# A nanobody against the ribosome maturation factor RimM

The nanobody covered a largely hydrophobic stretch of β-strand and adjoining loop on RimM from Muribaculaceae, bordered by acidic and polar residues from nearby loops and helices. All three CDRs and part of the framework lay against this surface.

The target sequence, possibly a single domain of the protein: MIKASELTAIGAIIKPHGVKGEMVINLRDDRIDIERTECIVMDIDGIYVPFFIENVRQKGRESYIIAIEGITSDTAAAEFNGKTVYALREHMAEMTDESDDGFYASDLIGFKAVKPDGTAIGVIDGIEDSTINVLAIIHADNDRTVYMPLADEFITDIDPDRQIITFDAPDGIESL

The starting nanobody: EVQLVESGGGLVQAGGSLRLSCVASGIIVEISFLAWYRQPPGNERDWVATIGPRRSMVADSVKGRFTVSRDNAKNTLYLQMNSLEPEDTATYYCWDAQYQIWGQGTLVTVSS

Here is the predicted structure of the unmutated complex.
């Protein structure tokens, strides 16, 4: 069984392209290379199913045309319209440029989250990525849970040696 | 017109082997995306294996024990199940992605 906890959302199917089963996919960012993974995963009637990408070509900055093995008509392709596309978490490093100093969301589990003045928010104990808007699940004091968006505009520093991440986020996001 | 029919289920002792068949009509197995699922008694259906024209994959829980394959001349999908465990007891279904159809299922019972 593929479980939701094994998956991260990477994009969505938009519409069929042509009549031979190709589809337009939007990826959540332009660093994702879906040709480098063994499969993509979609929810079919409540069951996560891996699918194999046959080919990919770029259509826009984060927009691509894909062919899925065994999907060969526009009628079949249309059944996928609007579906969230997932990747297995274990395959994410293969799909992104890991030679640079980039951090993946799962690498942040165990990090101490702080504000810019050093005030503790809590410890990241999970990642919520069932949508393309990825959130850090922060265990704060008094057993409170804070959901913090993992967005570049909110993250001001990552210190991997100390395992500290600094969030400068608008008021209200952290007041759950 | 499009139909999938599973067979080969039955009662087997733990550690034994069984091969399931899924005979297809109205689709060509060689070029299809097909899958095996299973539904344990009282539980939700879950994914077991996927096979496309060029690639296949099995769930981690059965890796090394189950193999998915096909015979294009017979238009038939197979699931070879080795080293069966009581936890493999389920109704097994095949599924086609193009038409999104299910077979009727075949029951596998693994006894201790």
């Amino acid at each position: 069984m593929i479980k939701a906890s094994e998956l991260t959302a990477i994009g969505a199917i938009i519409k069929p392209h042509g009549v031979k089963g190709e589809m337009v996919i939007n990826l959540r960012d332009d660093r994702i290379d879906i040709e480098r993974t063994e499969c993509i995963v979609m929810d079919i009637d409540g069951i996560y199913v891996p699918f194999f990408i046959e080919n990919v070509r770029q259509k826009g900055r984060e927009s691509y045309i894909i062919a899925i093995e065994g999907i060969t008509s526009d009628t079949a392709a249309a059944e996928f319209n609007g579906k969230t596309v997932y990747a297995l978490r274990e395959h994410m490093a293969e799909m992104t440029d890991e030679s640079d100093d980039g951090f993946y969301a799962s690498d942040l589990i165990g990090f101490k989250a702080v504000k810019p003045d050093g005030t503790a928010i809590g410890v990241i104990d999970g990642i919520e990525d069932s949508t393309i808007n990825v959130l850090a699940i922060i265990h704060a004091d008094n057993d409170r849970t804070v959901y913090m968006p993992l967005a570049d505009e909110f993250i001001t520093d990552i210190d991997p040696d100390r395992q500290i991440i600094t969030f400068d986020a608008p008021d209200g996001i952290e007041s759950l | 017109e499009v139909q999938l029919v599973e067979s080969g289920g039955g009662l087997v002792q733990a550690g034994g082997s069984l091969r399931l068949s899924c005979v297809a009509s109205g689709i060509i197995v060689e070029i299809s995306f097909l899958a095996w699922y299973r539904q344990p008694p009282g539980n939700e259906r879950d994914w077991v294996a996927t096979i496309g024209p060029r690639r296949s994959m099995v769930a981690d829980s059965v890796k090394g024990r189950f193999t998915v394959s096909r015979d294009n001349a017979k238009n038939t999908l197979y699931l070879q199940m080795n080293s069966l465990e009581p936890e493999d007891t389920a109704t097994y279904y095949c599924w086609d992605a193009q038409y999104q159809i299910w077979g009727q299922g075949t029951l596998v019972t693994v006894s201790s």

Numbering is sequential along each chain and follows no antibody scheme. Each mutant was made from the reference, meaning the best nanobody up to that point. All structures and effects on binding came from computation, and none from experiment.

1. Changing glycine 52 to leucine in CDR2 was computed to be strongly unfavorable. The glycine had only grazed the target's Phe52 and Glu69, and the mutant could not be placed reliably on RimM. There was probably too little room for a bulky side chain.

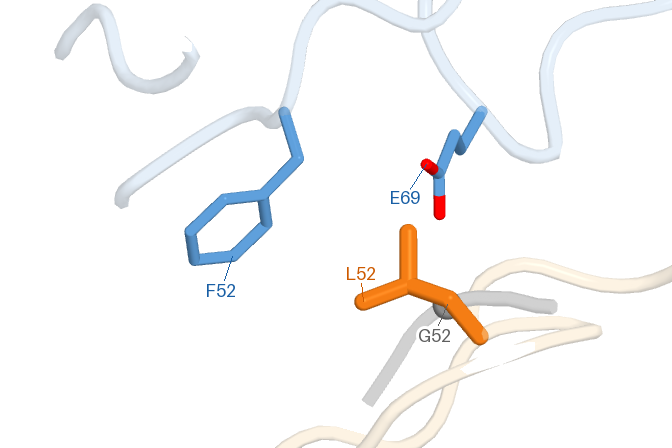
Glycine 52 to leucine, with the old residue in gray, the new one in orange, and target Phe52 and Glu69 in blue. Throughout, dashed lines are the polar contacts of just the one model drawn; the text follows the consensus of the predictions, so the two can differ.

2. The methionine 57 to isoleucine mutant, also in CDR2, scored below the reference. Methionine had lain across target Cys39, Pro50 and Phe52; isoleucine kept Phe52 and reached Glu38 but lost the other two. Branching close to the backbone may have suited this patch poorly.

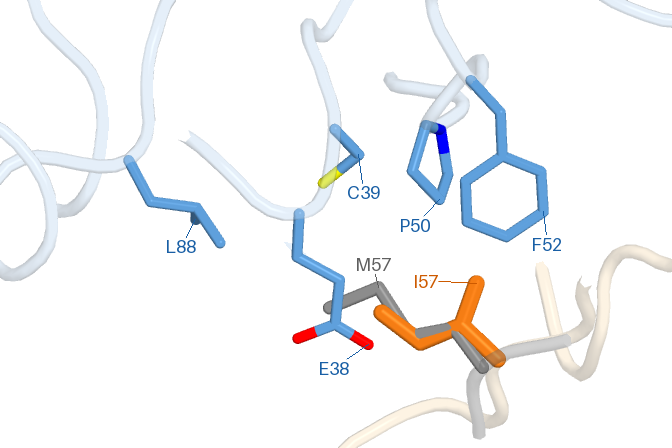
Methionine 57 to isoleucine, with target Glu38, Cys39, Pro50 and Phe52.

3. In CDR1, phenylalanine 33 to isoleucine scored far below the reference. The ring had rested on target Val49, Phe51 and Gly70, and without it no convincing complex was predicted. Hydrophobicity alone was apparently no substitute for a flat aromatic face.

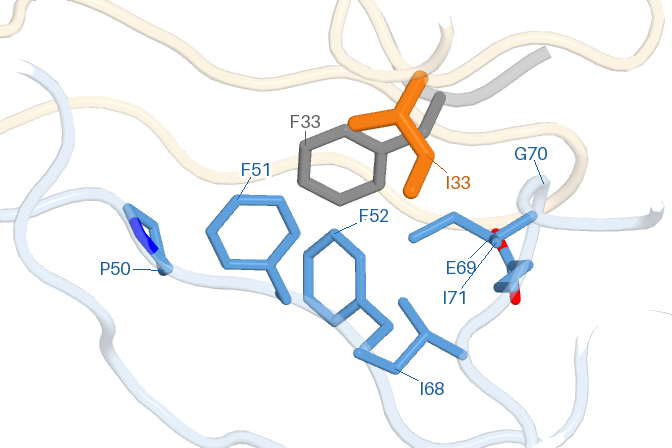
Phenylalanine 33 to isoleucine, with target Pro50, Phe51 and Gly70.

4. Glycine 52 to lysine came out strongly unfavorable in the calculation. An amine might have paired with the target's nearby Glu69, but the binding mode became uncertain. As with leucine, size was the likely obstacle.

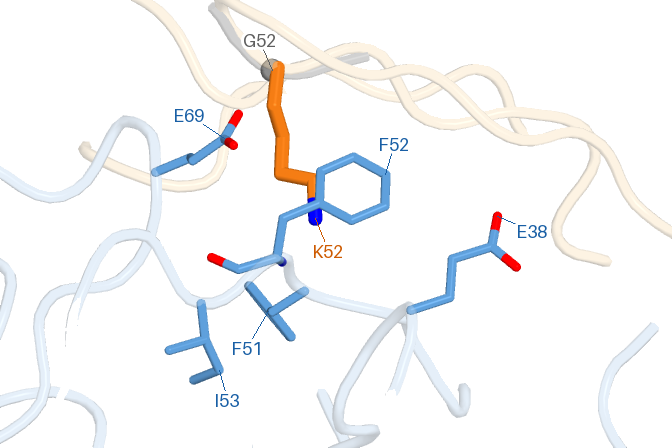
Glycine 52 to lysine, laid onto the reference pose beside target Phe52 and Glu69.

5. With methionine 57 changed to glutamate, the nanobody scored far below the reference. No dependable model of the complex emerged. Putting a carboxylate where methionine had covered target Cys39, Pro50 and Phe52 would presumably strip water from a charge without giving it a partner.

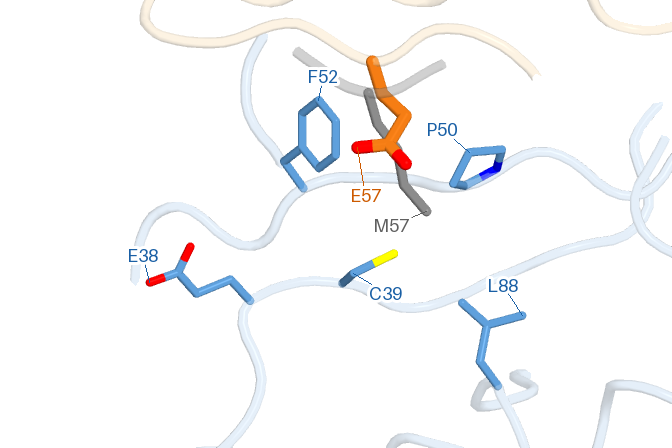
Methionine 57 to glutamate, with target Glu38, Cys39, Pro50 and Phe52.

6. Glycine 52 to phenylalanine was computed to be highly unfavorable. Stacking against the target's Phe52 was conceivable, yet the prediction settled on no clear arrangement. Aliphatic, charged and aromatic replacements had now fared alike, pointing to their shared bulk.

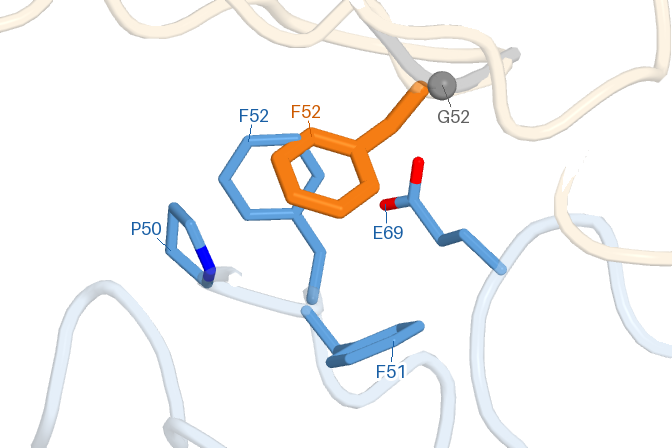
Glycine 52 to phenylalanine, superimposed on the reference pose near target Phe51, Phe52 and Glu69.

7. The phenylalanine 33 to tryptophan mutant scored far below the reference. Its position on RimM was unresolved, although the side chain remained aromatic. The fused rings may have been too wide for the space beside target Val49, Phe51 and Gly70.

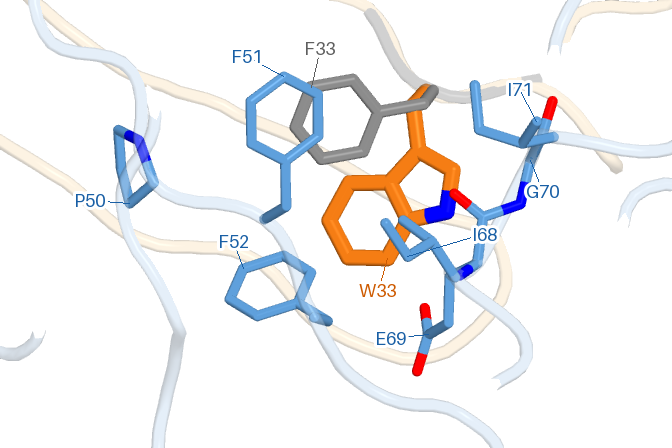
Phenylalanine 33 to tryptophan, laid onto the reference pose near target Pro50, Phe51 and Gly70.

8. Changing arginine 55 to glycine in CDR2 had a strongly unfavorable computed effect. Arginine had leaned on target Phe52, hydrogen-bonded to the Ile53 backbone and formed a salt bridge with Glu69. The mutant had no reliable docking geometry, plausibly because glycine both removed these interactions and loosened the loop.

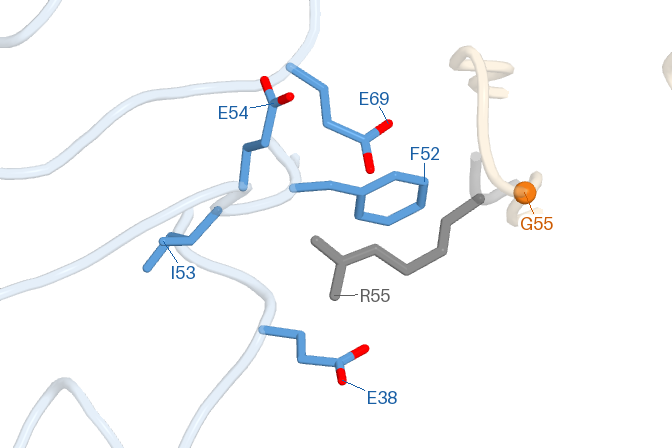
Arginine 55 to glycine, with target Phe52, Ile53 and Glu69.

9. Serine 56 to tyrosine, in the same loop, scored far below the reference. Serine had merely brushed target Phe52, and the mutant gave no trustworthy complex, so the contacts did not explain a loss this large.

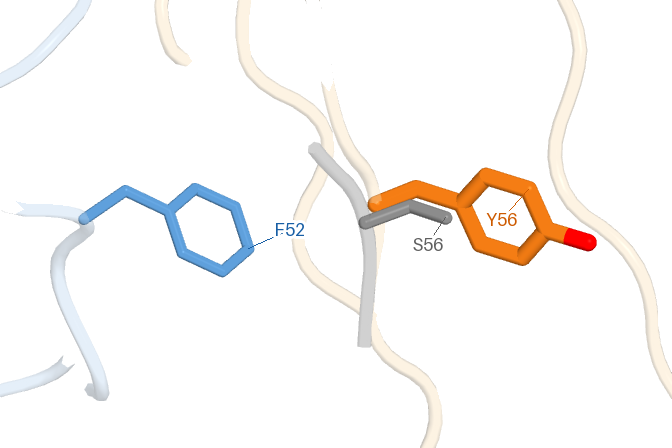
Serine 56 to tyrosine, beside target Phe52.

10. In CDR3, glutamine 98 to leucine was computed to be very unfavorable. Glutamine had hydrogen-bonded to both the backbone and side chain of target Thr72 while resting against Ala76. Leucine's side chain cannot make such bonds, which may be why the mutant lacked a well-defined binding mode.

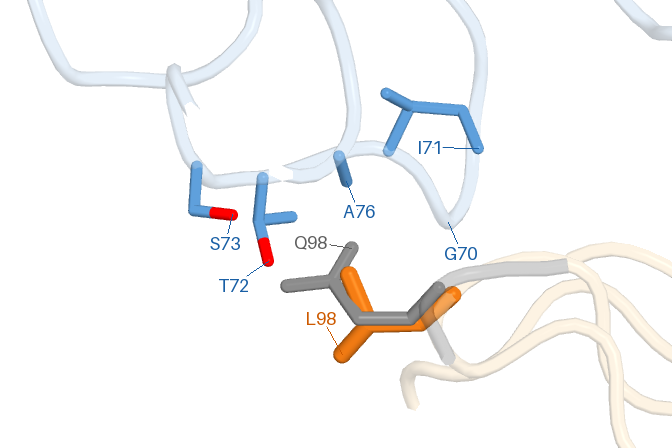
Glutamine 98 to leucine, with target Thr72, Ser73 and Ala76.

11. The serine 56 to threonine mutant scored below the reference. Both residues made only glancing contact with target Phe52, leaving no evident cause at the interface. Together with the tyrosine result, this suggested that CDR2 itself accommodated extra bulk poorly here.

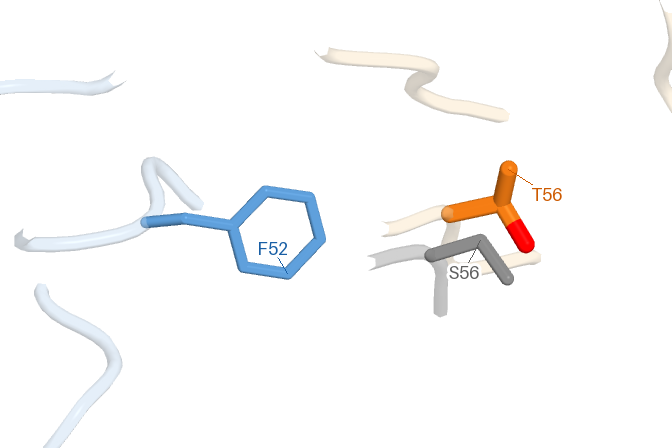
Serine 56 to threonine, beside target Phe52.

12. Methionine 57 to leucine scored about level with the reference and was not kept. Leucine gave up target Cys39 but held Pro50 and Phe52. Since isoleucine had also lost Pro50, reaching the proline seemed to matter more than reaching the cysteine.

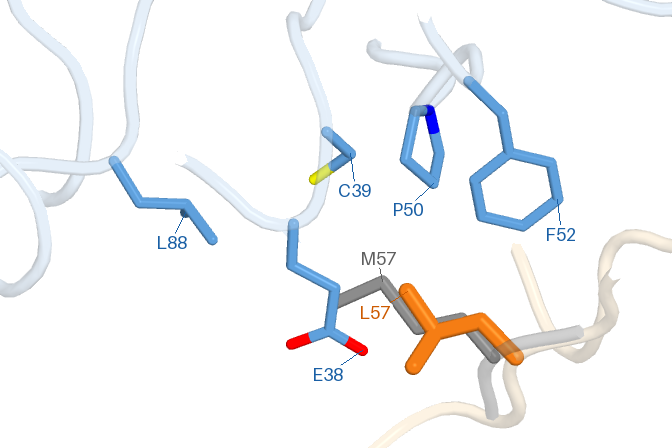
Methionine 57 to leucine, with target Cys39, Pro50 and Phe52.

13. Glycine 52 to serine was computed to be favorable, and this mutant became the reference. Where glycine had hardly reached target Phe52 and Glu69, serine sat against both and hydrogen-bonded to the glutamate. It was apparently small enough to fit while offering a hydroxyl to the carboxylate.

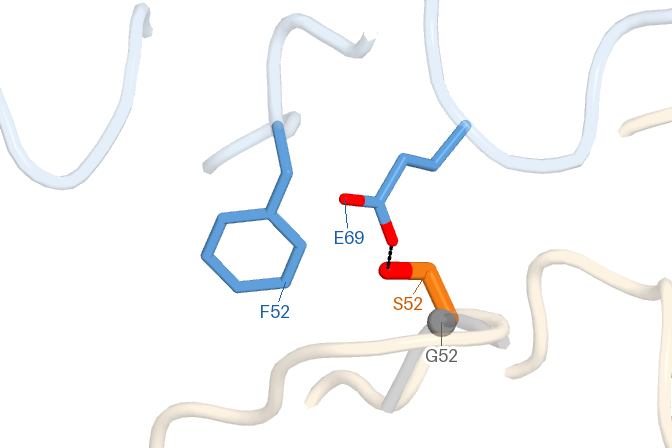
Glycine 52 to serine, with target Phe52 and Glu69.

14. Changing glutamine 98 to glutamate was essentially neutral in the calculation, so glutamine stayed. Glutamate preserved the hydrogen bonds to target Thr72 and added others to the backbone and side chain of Ser73. The cost of partly burying a charge may have offset that gain.

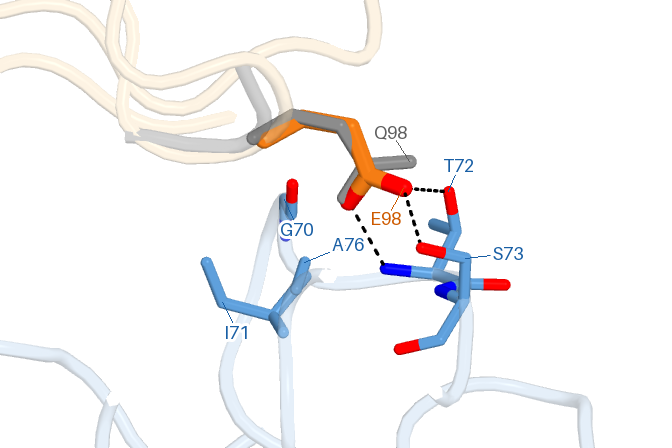
Glutamine 98 to glutamate, with target Thr72, Ser73 and Ala76.

15. Phenylalanine 33 to tyrosine scored above the reference and was carried forward with Ser52. The ring stayed on target Phe51 and, while losing Val49 and Gly70, gained a hydrogen bond to the Pro50 backbone. The binder's Thr50 and Met57 also slipped off target Phe52. A hydroxyl anchoring a ring of unchanged width seemingly outweighed the lost packing.

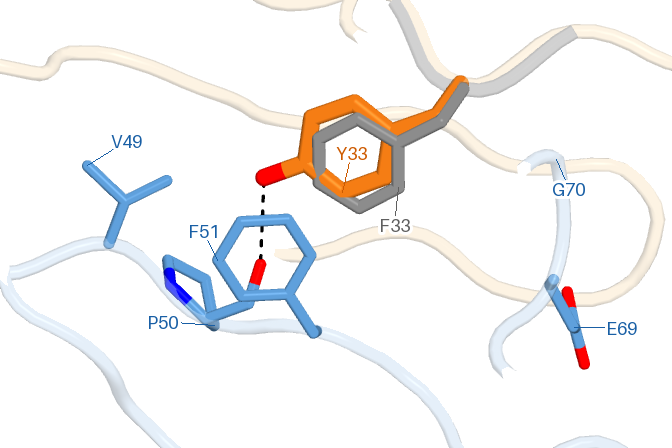
Phenylalanine 33 to tyrosine, with target Val49, Pro50, Phe51 and Gly70.

16. Arginine 54 to threonine in CDR2, combined with glutamine 98 to glutamate, scored on a par with the reference, and neither was retained. Threonine kept the main-chain hydrogen bond to target Glu69 and added packing and another bond to it. Glutamate again engaged target Thr72 and Ser73, and the binder's Tyr33, Ser52 and Met57 regained some packing. The added contacts did not translate into stronger predicted binding.

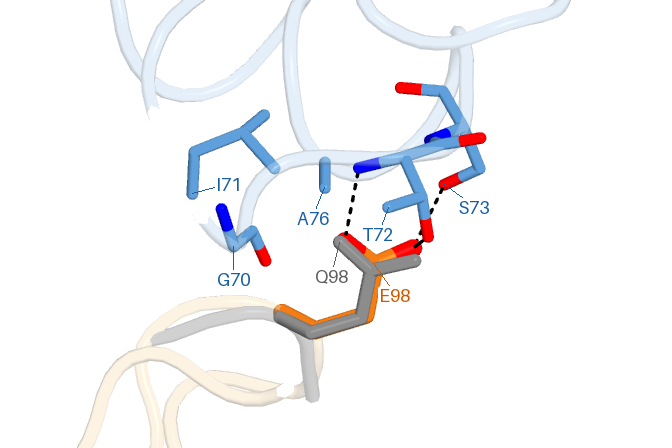
The glutamine 98 to glutamate replacement of the double mutant, with target Thr72, Ser73 and Ala76.

17. Isoleucine 31 to lysine in CDR1, together with glutamine 100 to arginine in CDR3, was computed to be favorable, and both entered the reference. Residue 31 only skimmed target Gly70 before and after. Arginine kept the contact with target Glu79 and extended to Ile44, though it approached the like charge of Lys83. Elsewhere, the binder's Ser52 and Met57 recovered target Phe52, Met57 also met target Cys39, and the binder's Arg55 lost a salt bridge to target Glu38. Arginine's reach may have helped, but neither replacement was tested alone.

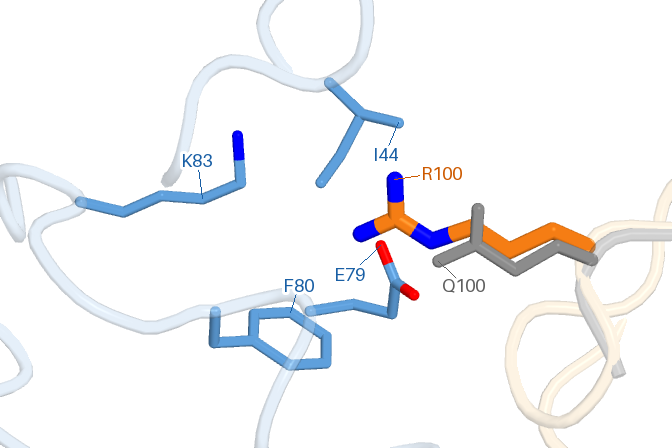
The glutamine 100 to arginine replacement of the double mutant, with target Ile44, Glu79 and Lys83.

18. The arginine 55 to asparagine mutant scored about the same as the reference, which kept its arginine. Asparagine still lay against target Phe52 and exchanged the Glu69 salt bridge for a hydrogen bond, losing the bond to the Ile53 backbone. The binder's Ser52 and Met57 shed some packing, while its Arg100 no longer sat near target Lys83. Set beside the glycine result, this suggested that position 55 needed packing and a polar link more than a positive charge.

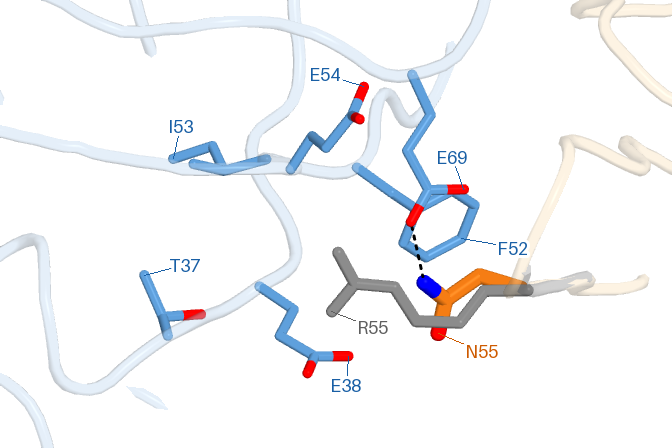
Arginine 55 to asparagine, with target Phe52, Ile53 and Glu69.

The best design combined isoleucine 31 to lysine, phenylalanine 33 to tyrosine, glycine 52 to serine and glutamine 100 to arginine. It scored far above the starting nanobody, and its interface was predicted with confidence.

Its sequence: EVQLVESGGGLVQAGGSLRLSCVASGIIVEKSYLAWYRQPPGNERDWVATISPRRSMVADSVKGRFTVSRDNAKNTLYLQMNSLEPEDTATYYCWDAQYRIWGQGTLVTVSS

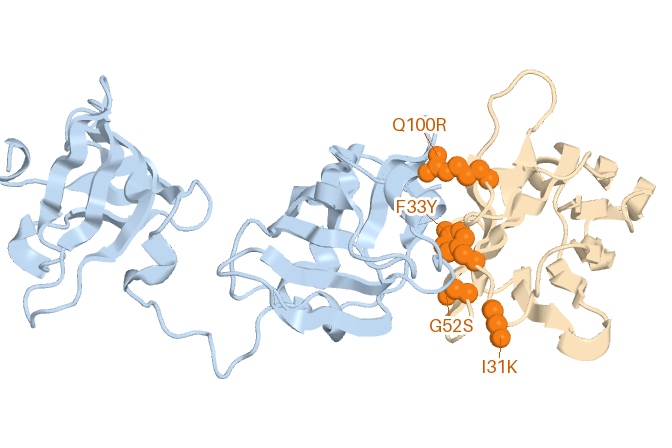
The final complex, with RimM in pale blue, the nanobody in pale orange and the side chains that differ from the start as orange spheres.

Overall, the predictions favored a binder that covered RimM's hydrophobic strand and hydrogen-bonded along its margins. Binder position 33 did best with tyrosine, meeting target Phe51 and the Pro50 backbone. In CDR2, facing target Phe52 and Glu69, the preferences were a small hydrogen-bond donor at 52, arginine or asparagine at 55, and serine at 56. Methionine or leucine at binder position 57 covered target Pro50, and glutamine or glutamate at 98 engaged target Thr72. Arginine at 100 was favored in company with lysine at 31. The binder's Tyr37, Trp47 and Trp95 supplied further hydrophobic cover but were never varied.

The predictions argued against large side chains at binder position 52, threonine or tyrosine at 56, isoleucine or tryptophan at 33, glycine at 55, an acidic or β-branched residue at 57, and a nonpolar one at 98. On this surface they rewarded a close fit in size and shape, with polar groups placed where the target offered a partner.